A binder for this HesB/YadR/YfhF family protein from Bacilli faces a mixed surface. Strand edges offer backbone hydrogen bonds, while aromatic and aliphatic side chains lie among charged ones. The problem is to bury the oily groups without stranding the polar ones away from water.

Target sequence: MKFSVSTEAAKWFIDEFDLEPDAHVRFLTKIYGGIPTVYPDYYLGMSVGEKGDAIFKVVVENIIFYIDNRDAWLLDEYNLNIELRKDEVEYIFTKSEDK

Starting minibinder, 88 residues: EVRFPQPKKHVEVPLPNGVREIFWFPDDPEGNARQLILAAEQGDYEVLRYFAQNIPARNREEALAAVERKFPDDPEVQRLVREARAAQ

The predicted pose of the binder on its target:
């Protein structure tokens, strides 16, 4: 999947940030204060509560996770899959198939 | 594939309309210092204040000292470092 959040990861976000049903979790690009990405100068940031409609959006555990359309370029060459491993969330970048 | 683990610490910065912006801290004092320095370079002094006051205690003085040294002539950085030290 181009952009996904596993059920287990979604539950982690709900607990960590006290999310209510239908909450919006927005991912965006930052130059500091985020999670490292495959792009050395750019970090993955996050905000809670800002509503938006986006090309890359998934609904998991009644939470709306999306990538800001201004930052959709992050997934031009990579898939982003957010998963839970041993009680810690991981951000997994996999090179996309060409075409 | 490349996997990036979730950093263990974050701070929430309130924005208008109930939005919460989340900033993630690296787990090491050098990474914390880099975040303070980048915020200071951008002139993001409100974000710098939140970072400085929320760095994990074991890393805080090393990170504050680094940003203090990097910006000796920036009165906002110097004030915010003093505030963070006093608040602890």
């Amino acid at each position: 999947m181009k952009f996904s959040v596993s059920t287990e990861a979604a539950k982690w976000f709900i607990d960590e940030f006290d999310l209510e049903p239908d909450a919006h979790v927005r991912f965006l690009t930052k130059i500091y204060g985020g999670i490292p990405t495959v792009y050395p100068d750019y970090y993955l940031g996050m905000s809670v509560g800002e509503k938006g409609d986006a090309i890359f959006k998934v609904v998991v555990e009644n939470i709306i996770f999306y990538i800001d359309n201004r930052d959709a370029w992050l997934l031009d060459e990579y898939n982003l899959n957010i998963e839970l491993r041993k009680d810690e969330v991981e951000y997994i970048f996999t090179k996309s198939e060409d075409k | 594939e490349v996997r990036f683990p979730q950093p263990k610490k974050h701070v929430e910065v309130p924005l208008p309309n109930g939005v919460r912006e989340i900033f993630w801290f690296p787990d090491d004092p050098e990474g914390n210092a880099r975040q303070l320095i980048l915020a200071a370079e951008q002139g993001d002094y409100e974000v710098l204040r939140y970072f400085a006051q929320n760095i994990p205690a074991r890393n805080r003085e090393e990170a504050l000292a680094a940003v203090e040294r990097k910006f000796p002539d920036d009165p906002e950085v110097q004030r915010l470092v003093r505030e963070a030290r006093a608040a602890q």

All structures here are predicted, and every verdict on binding is computed from their interfaces rather than measured. Each trial edits the best binder so far, called the working design.

Trial 1 changes leucine 38 to arginine and valine 47 to isoleucine, two helix residues resting against target Tyr32. The short version: likely better binding, and both edits are kept. Both residues still touch Tyr32, and Arg38 adds a hydrogen bond to the backbone of target Ile31. That bond or the bulkier isoleucine may secure this target loop.

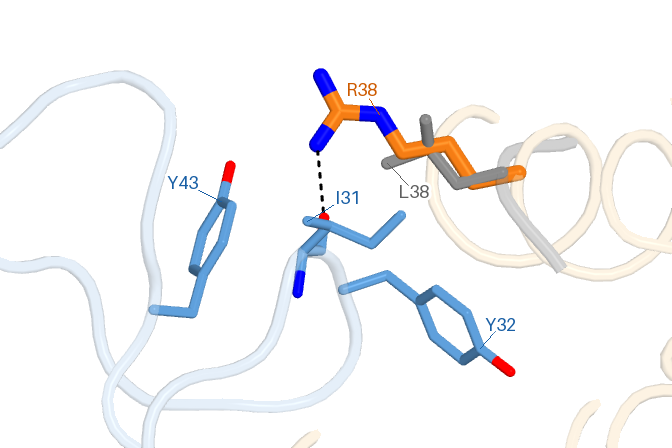
Leucine 38 (gray) to arginine (orange), with target Ile31, Tyr32 and Tyr43 (blue). Only one of the repeated predictions is pictured each time, with dashes for its possible hydrogen bonds; the text counts only contacts that most of the models share.

Trial 2 changes proline 5, beside target Glu88, to arginine, and phenylalanine 51, against target Tyr32, to tryptophan. The modelled complex appears less stable than the working design's. Arg5 forms a salt bridge with Glu88 and Trp51 also reaches target Gly33, gains that leave the decline unexplained.

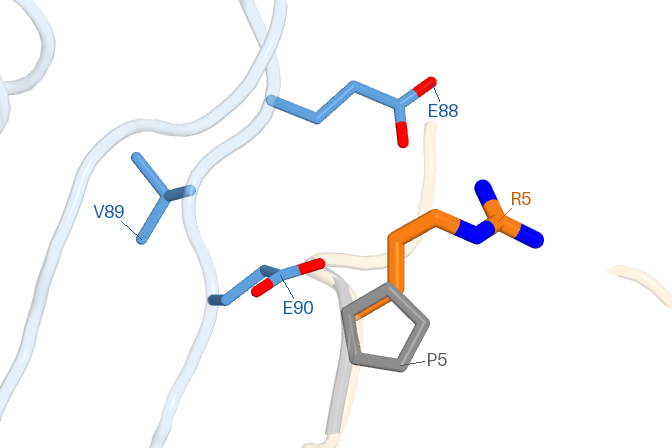
Proline 5 to arginine, near target Glu88.

Trial 3 changes glutamate 1 to proline, arginine 3 to leucine, phenylalanine 4 to tryptophan and arginine 20 to lysine. Their respective target partners include Thr94, Glu90, the Pro36–Val38 loop and Phe17. These edits yield a binder predicted to be looser. Trp4 shifts toward target Ile35, and the Glu90 salt bridge and the hydrogen bond to Phe17's backbone vanish; any of these could contribute.

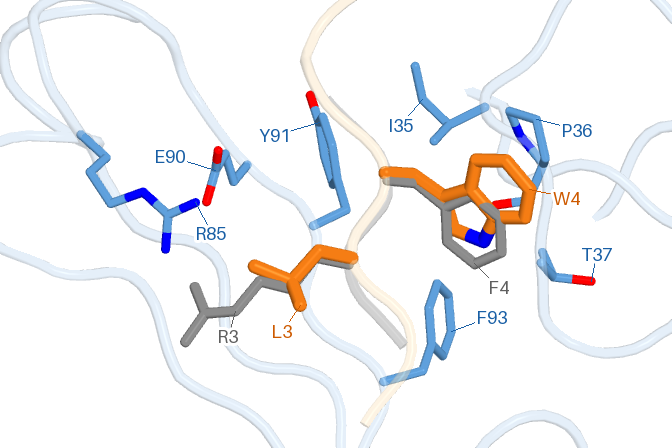
Phenylalanine 4 to tryptophan and arginine 3 to leucine, near target Pro36 and Glu90.

Trial 4 changes glutamate 1, against target Ile92 and Thr94, to glycine, and glutamine 53, without a steady partner, to arginine. The prediction flags the pair as probably tighter, and both carry forward. Gly1 only grazes the target and Arg53 finds no lasting contact, so the cause is unclear.

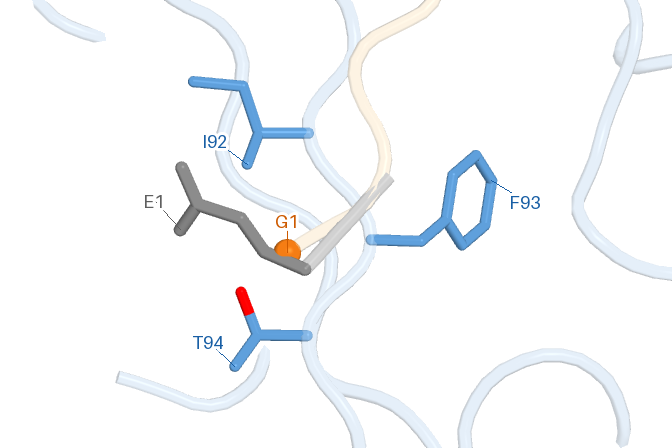
Glutamate 1 to glycine, near target Ile92 and Thr94.

Trial 5 changes arginine 3, paired with target Glu90, to lysine, and lysine 8, brushing target Glu88, to glutamine. Calculations indicate that this disfavors complex formation. Lys3 loses the salt bridge and lies near the positive target Arg85, while Gln8 has no steady partner. Poorer charge matching is a possible cause.

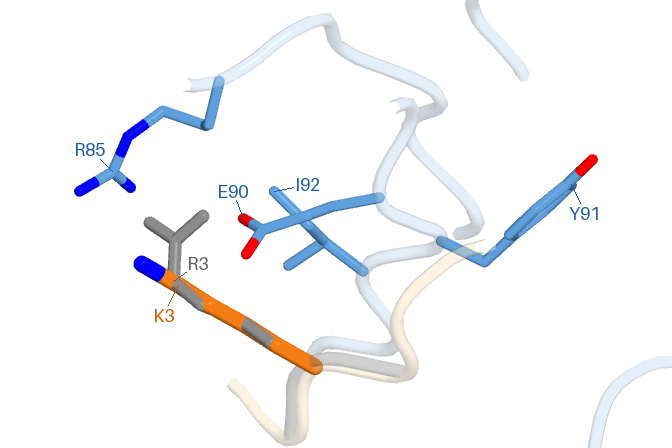
Arginine 3 to lysine, near target Arg85 and Glu90.

Trial 6 changes valine 19, against target Glu50, to tyrosine, and glutamine 35, hydrogen-bonded to target Gly33, to asparagine. In short, predicted binding is worse. Tyr19 also reaches target Gly49, while the shorter Asn35 keeps the bond but loses its packing, which may matter.

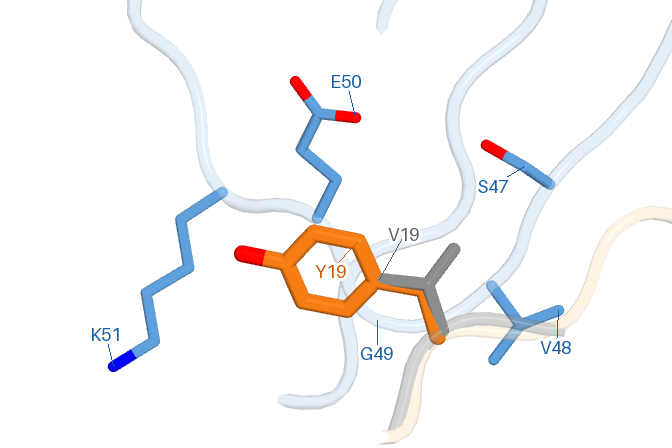
Valine 19 to tyrosine, near target Gly49 and Glu50.

Trial 7 changes glutamine 42, in the first helix against target Ile31, to glutamate. Carrying this edit, the predicted complex appears less stable. The contact persists, so the cost may come from placing a charge against a hydrocarbon side chain.

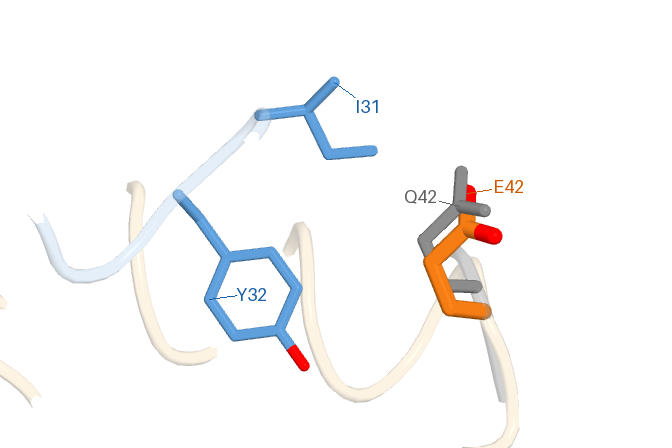
Glutamine 42 to glutamate, near target Ile31 and Tyr32.

Trial 8 changes phenylalanine 4 to isoleucine, proline 5 to lysine, glutamate 21 to tyrosine and glutamine 42 to leucine. Their respective target neighbors include Val38, Glu88, Lys30 and Ile31. The set yields a looser binder in the model. Lys5 pairs with Glu88, but the other three contacts disappear, and binder Ala39 and Ile47 leave target Tyr32. The losses probably outweigh the gain.

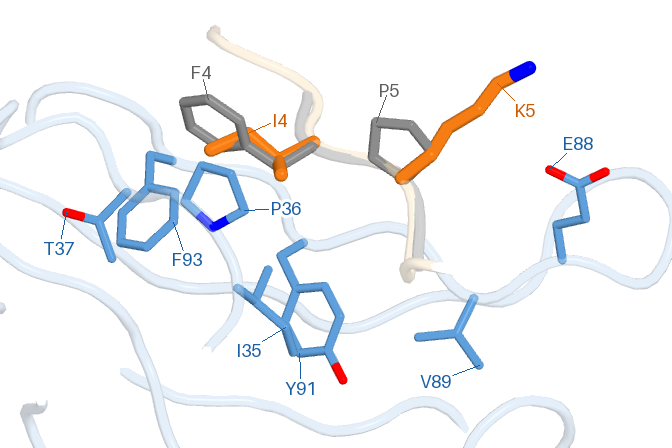
Phenylalanine 4 to isoleucine and proline 5 to lysine, near target Pro36 and Glu88.

Trial 9 changes valine 2 to leucine and phenylalanine 4 to aspartate. Both touch target Val38, and their backbones pair with target Phe93 and Tyr91, respectively. The model flags the result as probably looser. Leu2 touches target Thr37 and Phe93, but both backbone bonds go and Asp4 disengages, presumably because a carboxylate suits this oily patch poorly.

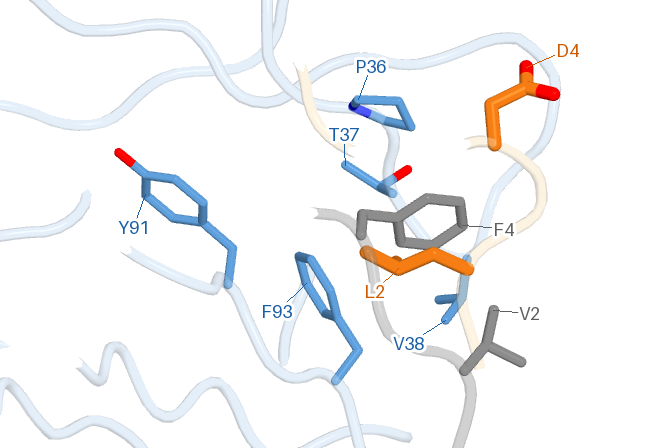
Phenylalanine 4 to aspartate and valine 2 to leucine, near target Val38 and Phe93, with the old binder overlaid on the new pose.

Trial 10 changes only arginine 3, the partner of target Glu90, to lysine. Calculations indicate that this is roughly neutral, and arginine stays. Lys3 again loses the salt bridge, which therefore seems dispensable. By inference, the edit at position 8 is the likelier liability in trial 5.

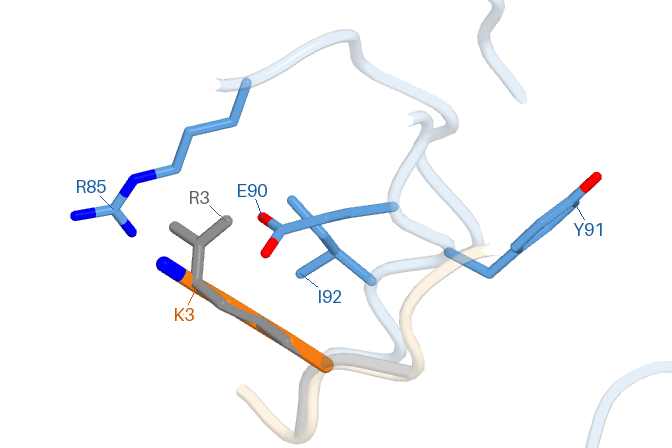
Arginine 3 to lysine, near target Arg85, Glu90 and Ile92.

Trial 11 changes phenylalanine 4 to tyrosine, histidine 10 to leucine, arginine 38 to glutamate and alanine 39 to arginine. Phe4 lies on target Pro36–Val38, His10 on target Glu16 and Phe17, and the others on target Tyr32. The short version: likely far worse binding. Tyr4 keeps its contacts and adds a hydrogen bond, but Leu10 and Arg39 disengage, and Glu38 loses the bond to target Ile31. A weakened hold on both the target's helix and its Tyr32 loop is a plausible reason.

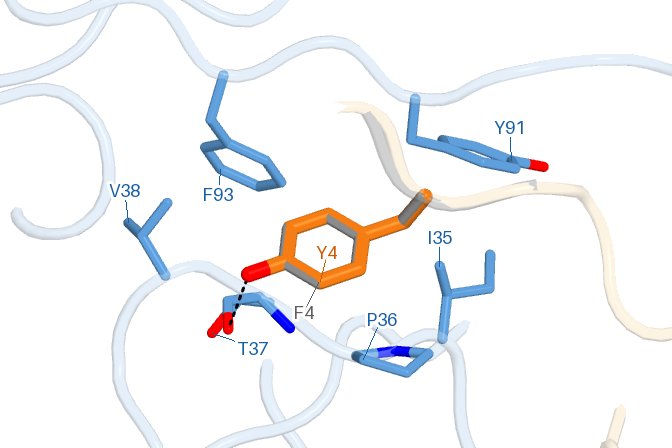
Phenylalanine 4 to tyrosine, near target Pro36, Thr37 and Phe93.

Trial 12 changes valine 19, against target Glu50, to threonine, and aspartate 44, hydrogen-bonded to target Tyr32, to glutamate. The computed complex appears less stable. Both interactions survive, so the contacts offer no explanation.

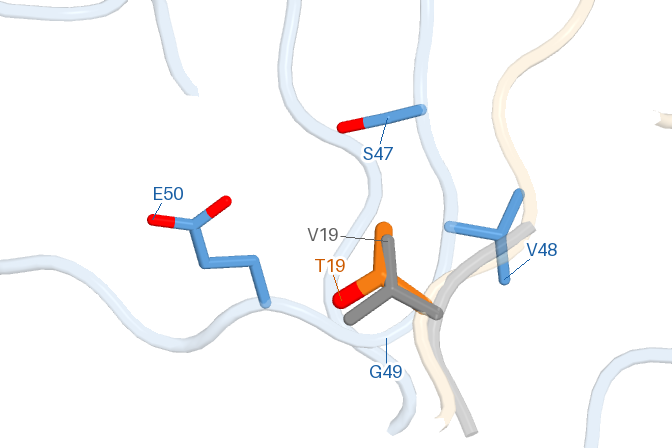
Valine 19 to threonine, near target Glu50.

Trial 13 changes glutamate 12, grazing target Phe17, to tyrosine, and glutamate 21, salt-bridged to target Lys30, to glycine. Together they yield a far looser predicted binder. Tyr12 finds no steady partner, the bridge disappears, and binder Trp24 shifts off Phe17. Both edits lie in strands, so they may jointly disturb the binder's sheet.

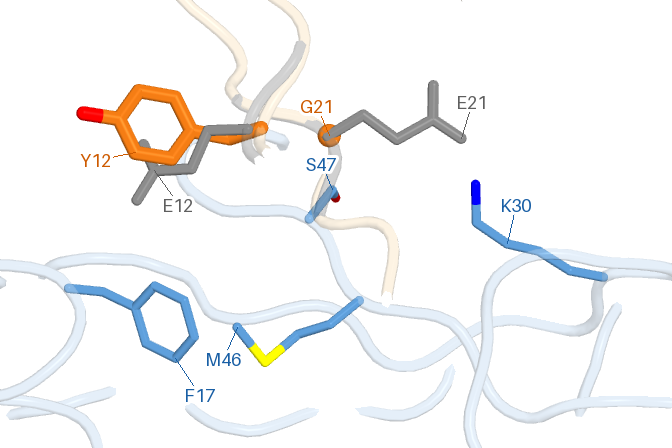
Glutamate 21 to glycine and glutamate 12 to tyrosine, near target Lys30 and Phe17.

Trial 14 changes glutamine 35, which touches target Gly33 and bonds to its backbone, to methionine. The prediction flags this as probably tighter, and it joins the working design. Met35 keeps the packing without the bond, the reverse of asparagine in trial 6. Nonpolar contact thus seems the more valuable here.

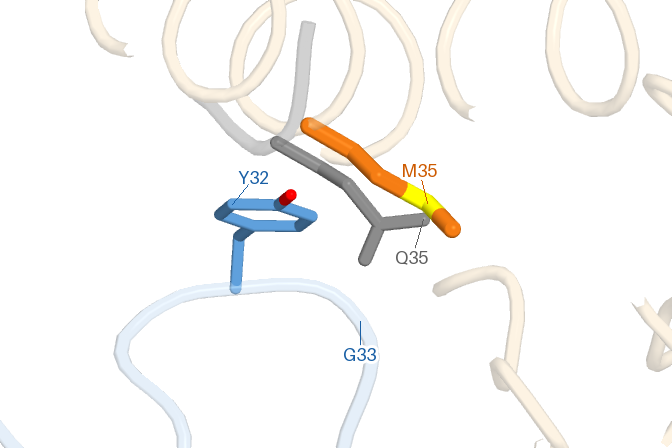
Glutamine 35 to methionine, near target Tyr32 and Gly33.

Trial 15 changes glutamate 12, at the fringe of target Phe17, to alanine. Calculations indicate little effect on complex formation, so the working design stands. Ala12 makes no lasting contact, suggesting that the glutamate contributes little.

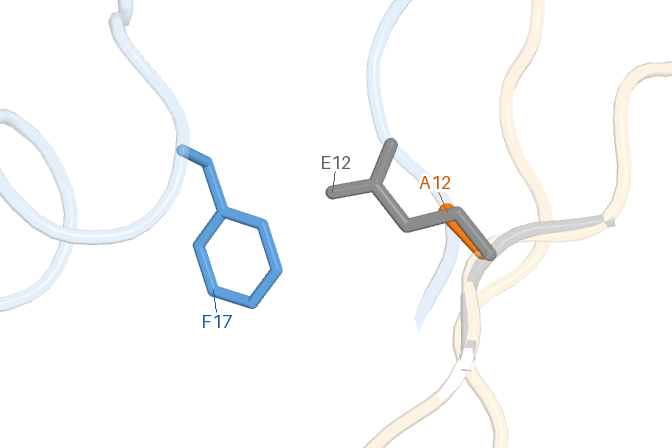
Glutamate 12 to alanine, near target Phe17.

Trial 16 changes histidine 10 to tyrosine, aspartate 44 to glutamate, phenylalanine 51 to leucine and asparagine 59 to phenylalanine. His10 touches target Glu16 and Phe17, Asp44 and Phe51 meet target Tyr32, and Asn59 has no steady partner. In short, predicted binding is better, and all four are kept. Tyr10 adds a hydrogen bond to Glu16, and binder Met35, Glu44 and Ile47 join Leu51 in packing around Tyr32, while Phe59 stays unengaged. Either patch could supply the gain, but no edit is isolated, and Glu44 also appears in the unfavorable trial 12.

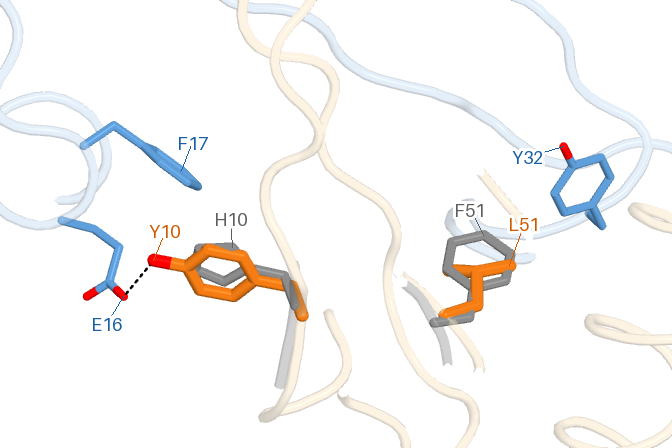
Histidine 10 to tyrosine and phenylalanine 51 to leucine, near target Glu16, Phe17 and Tyr32.

Trial 17 changes valine 2 to tryptophan and phenylalanine 4 to asparagine, both neighbors of target Val38 and Phe93. The modelled complex appears less stable. Strand pairing survives and Trp2 spreads further, but Asn4 packs only against target Pro36. The lost ring probably costs more than tryptophan restores.

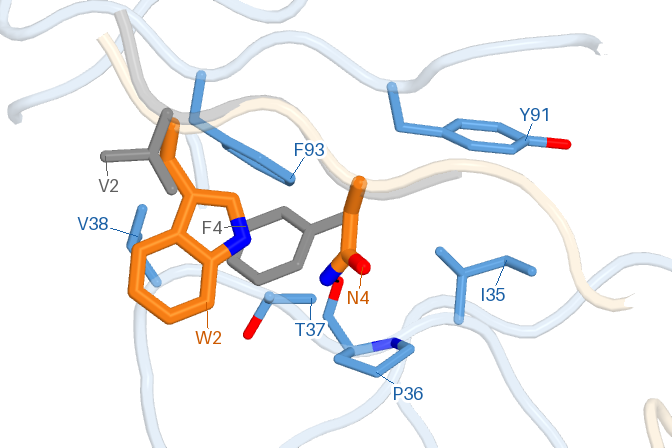
Phenylalanine 4 to asparagine and valine 2 to tryptophan, near target Pro36, Val38 and Phe93.

Trial 18 changes glutamate 21, paired with target Lys30, to glycine, and phenylalanine 23, against target Lys30 and Tyr32, to isoleucine. This yields a binder predicted to match the working design, which stands. Both residues lose Lys30, while binder Trp24 gains a backbone bond to target Gly34 that may compensate. Losing the salt bridge is therefore unlikely to explain trial 13 by itself.

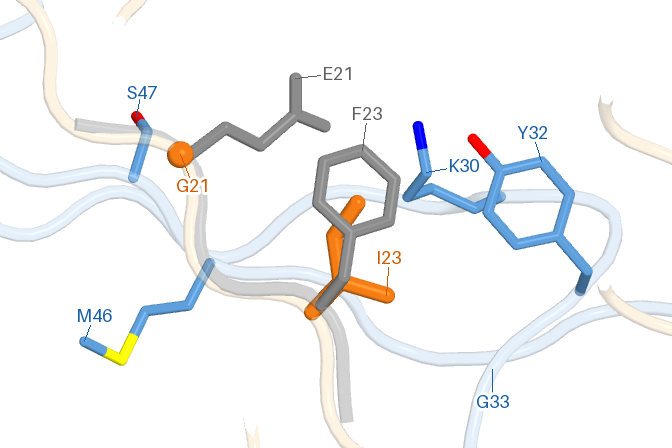
Phenylalanine 23 to isoleucine and glutamate 21 to glycine, near target Lys30 and Tyr32.

The best design combines trials 1, 4, 14 and 16. Its interface is confidently modelled, and it is predicted to bind far better than the start.

Final sequence: GVRFPQPKKYVEVPLPNGVREIFWFPDDPEGNARMLIRAAEQGEYEILRYLARNIPARFREEALAAVERKFPDDPEVQRLVREARAAQ

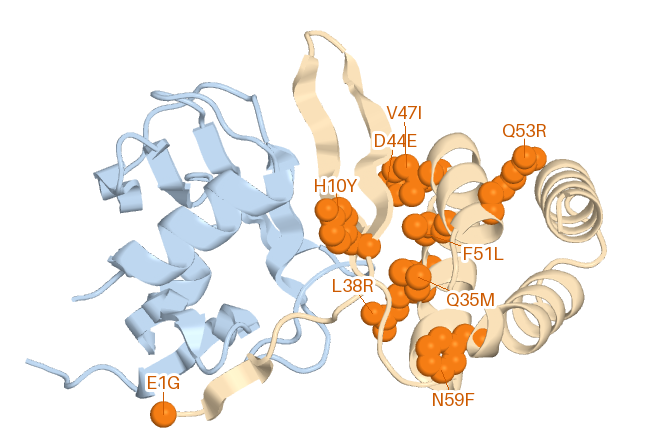
The final complex, with the target pale blue, the binder pale orange and the changed side chains as orange spheres.

The predictions favor a binder that pairs with two target strands, through the backbones of binder residues 2, 4 and 6 on one side and 20 and 22 on the other. Phenylalanine looks best at position 4, although every replacement comes with other edits. Binder Tyr10, Ile22 and Trp24 give target Phe17 hydrophobic cover, and the tyrosine also bonds to target Glu16.

Around target Tyr32, the predictions favor nonpolar side chains at binder positions 35, 47 and 51, a small one at 39, and hydrogen-bonding partners at 38 and 44, as arginine and glutamate provide. They argue against a negative charge at 42, and more tentatively against one at 4 or 38, or against replacing Lys8 or Val19. Individual salt bridges appear a less reliable guide than close packing and intact backbone pairing.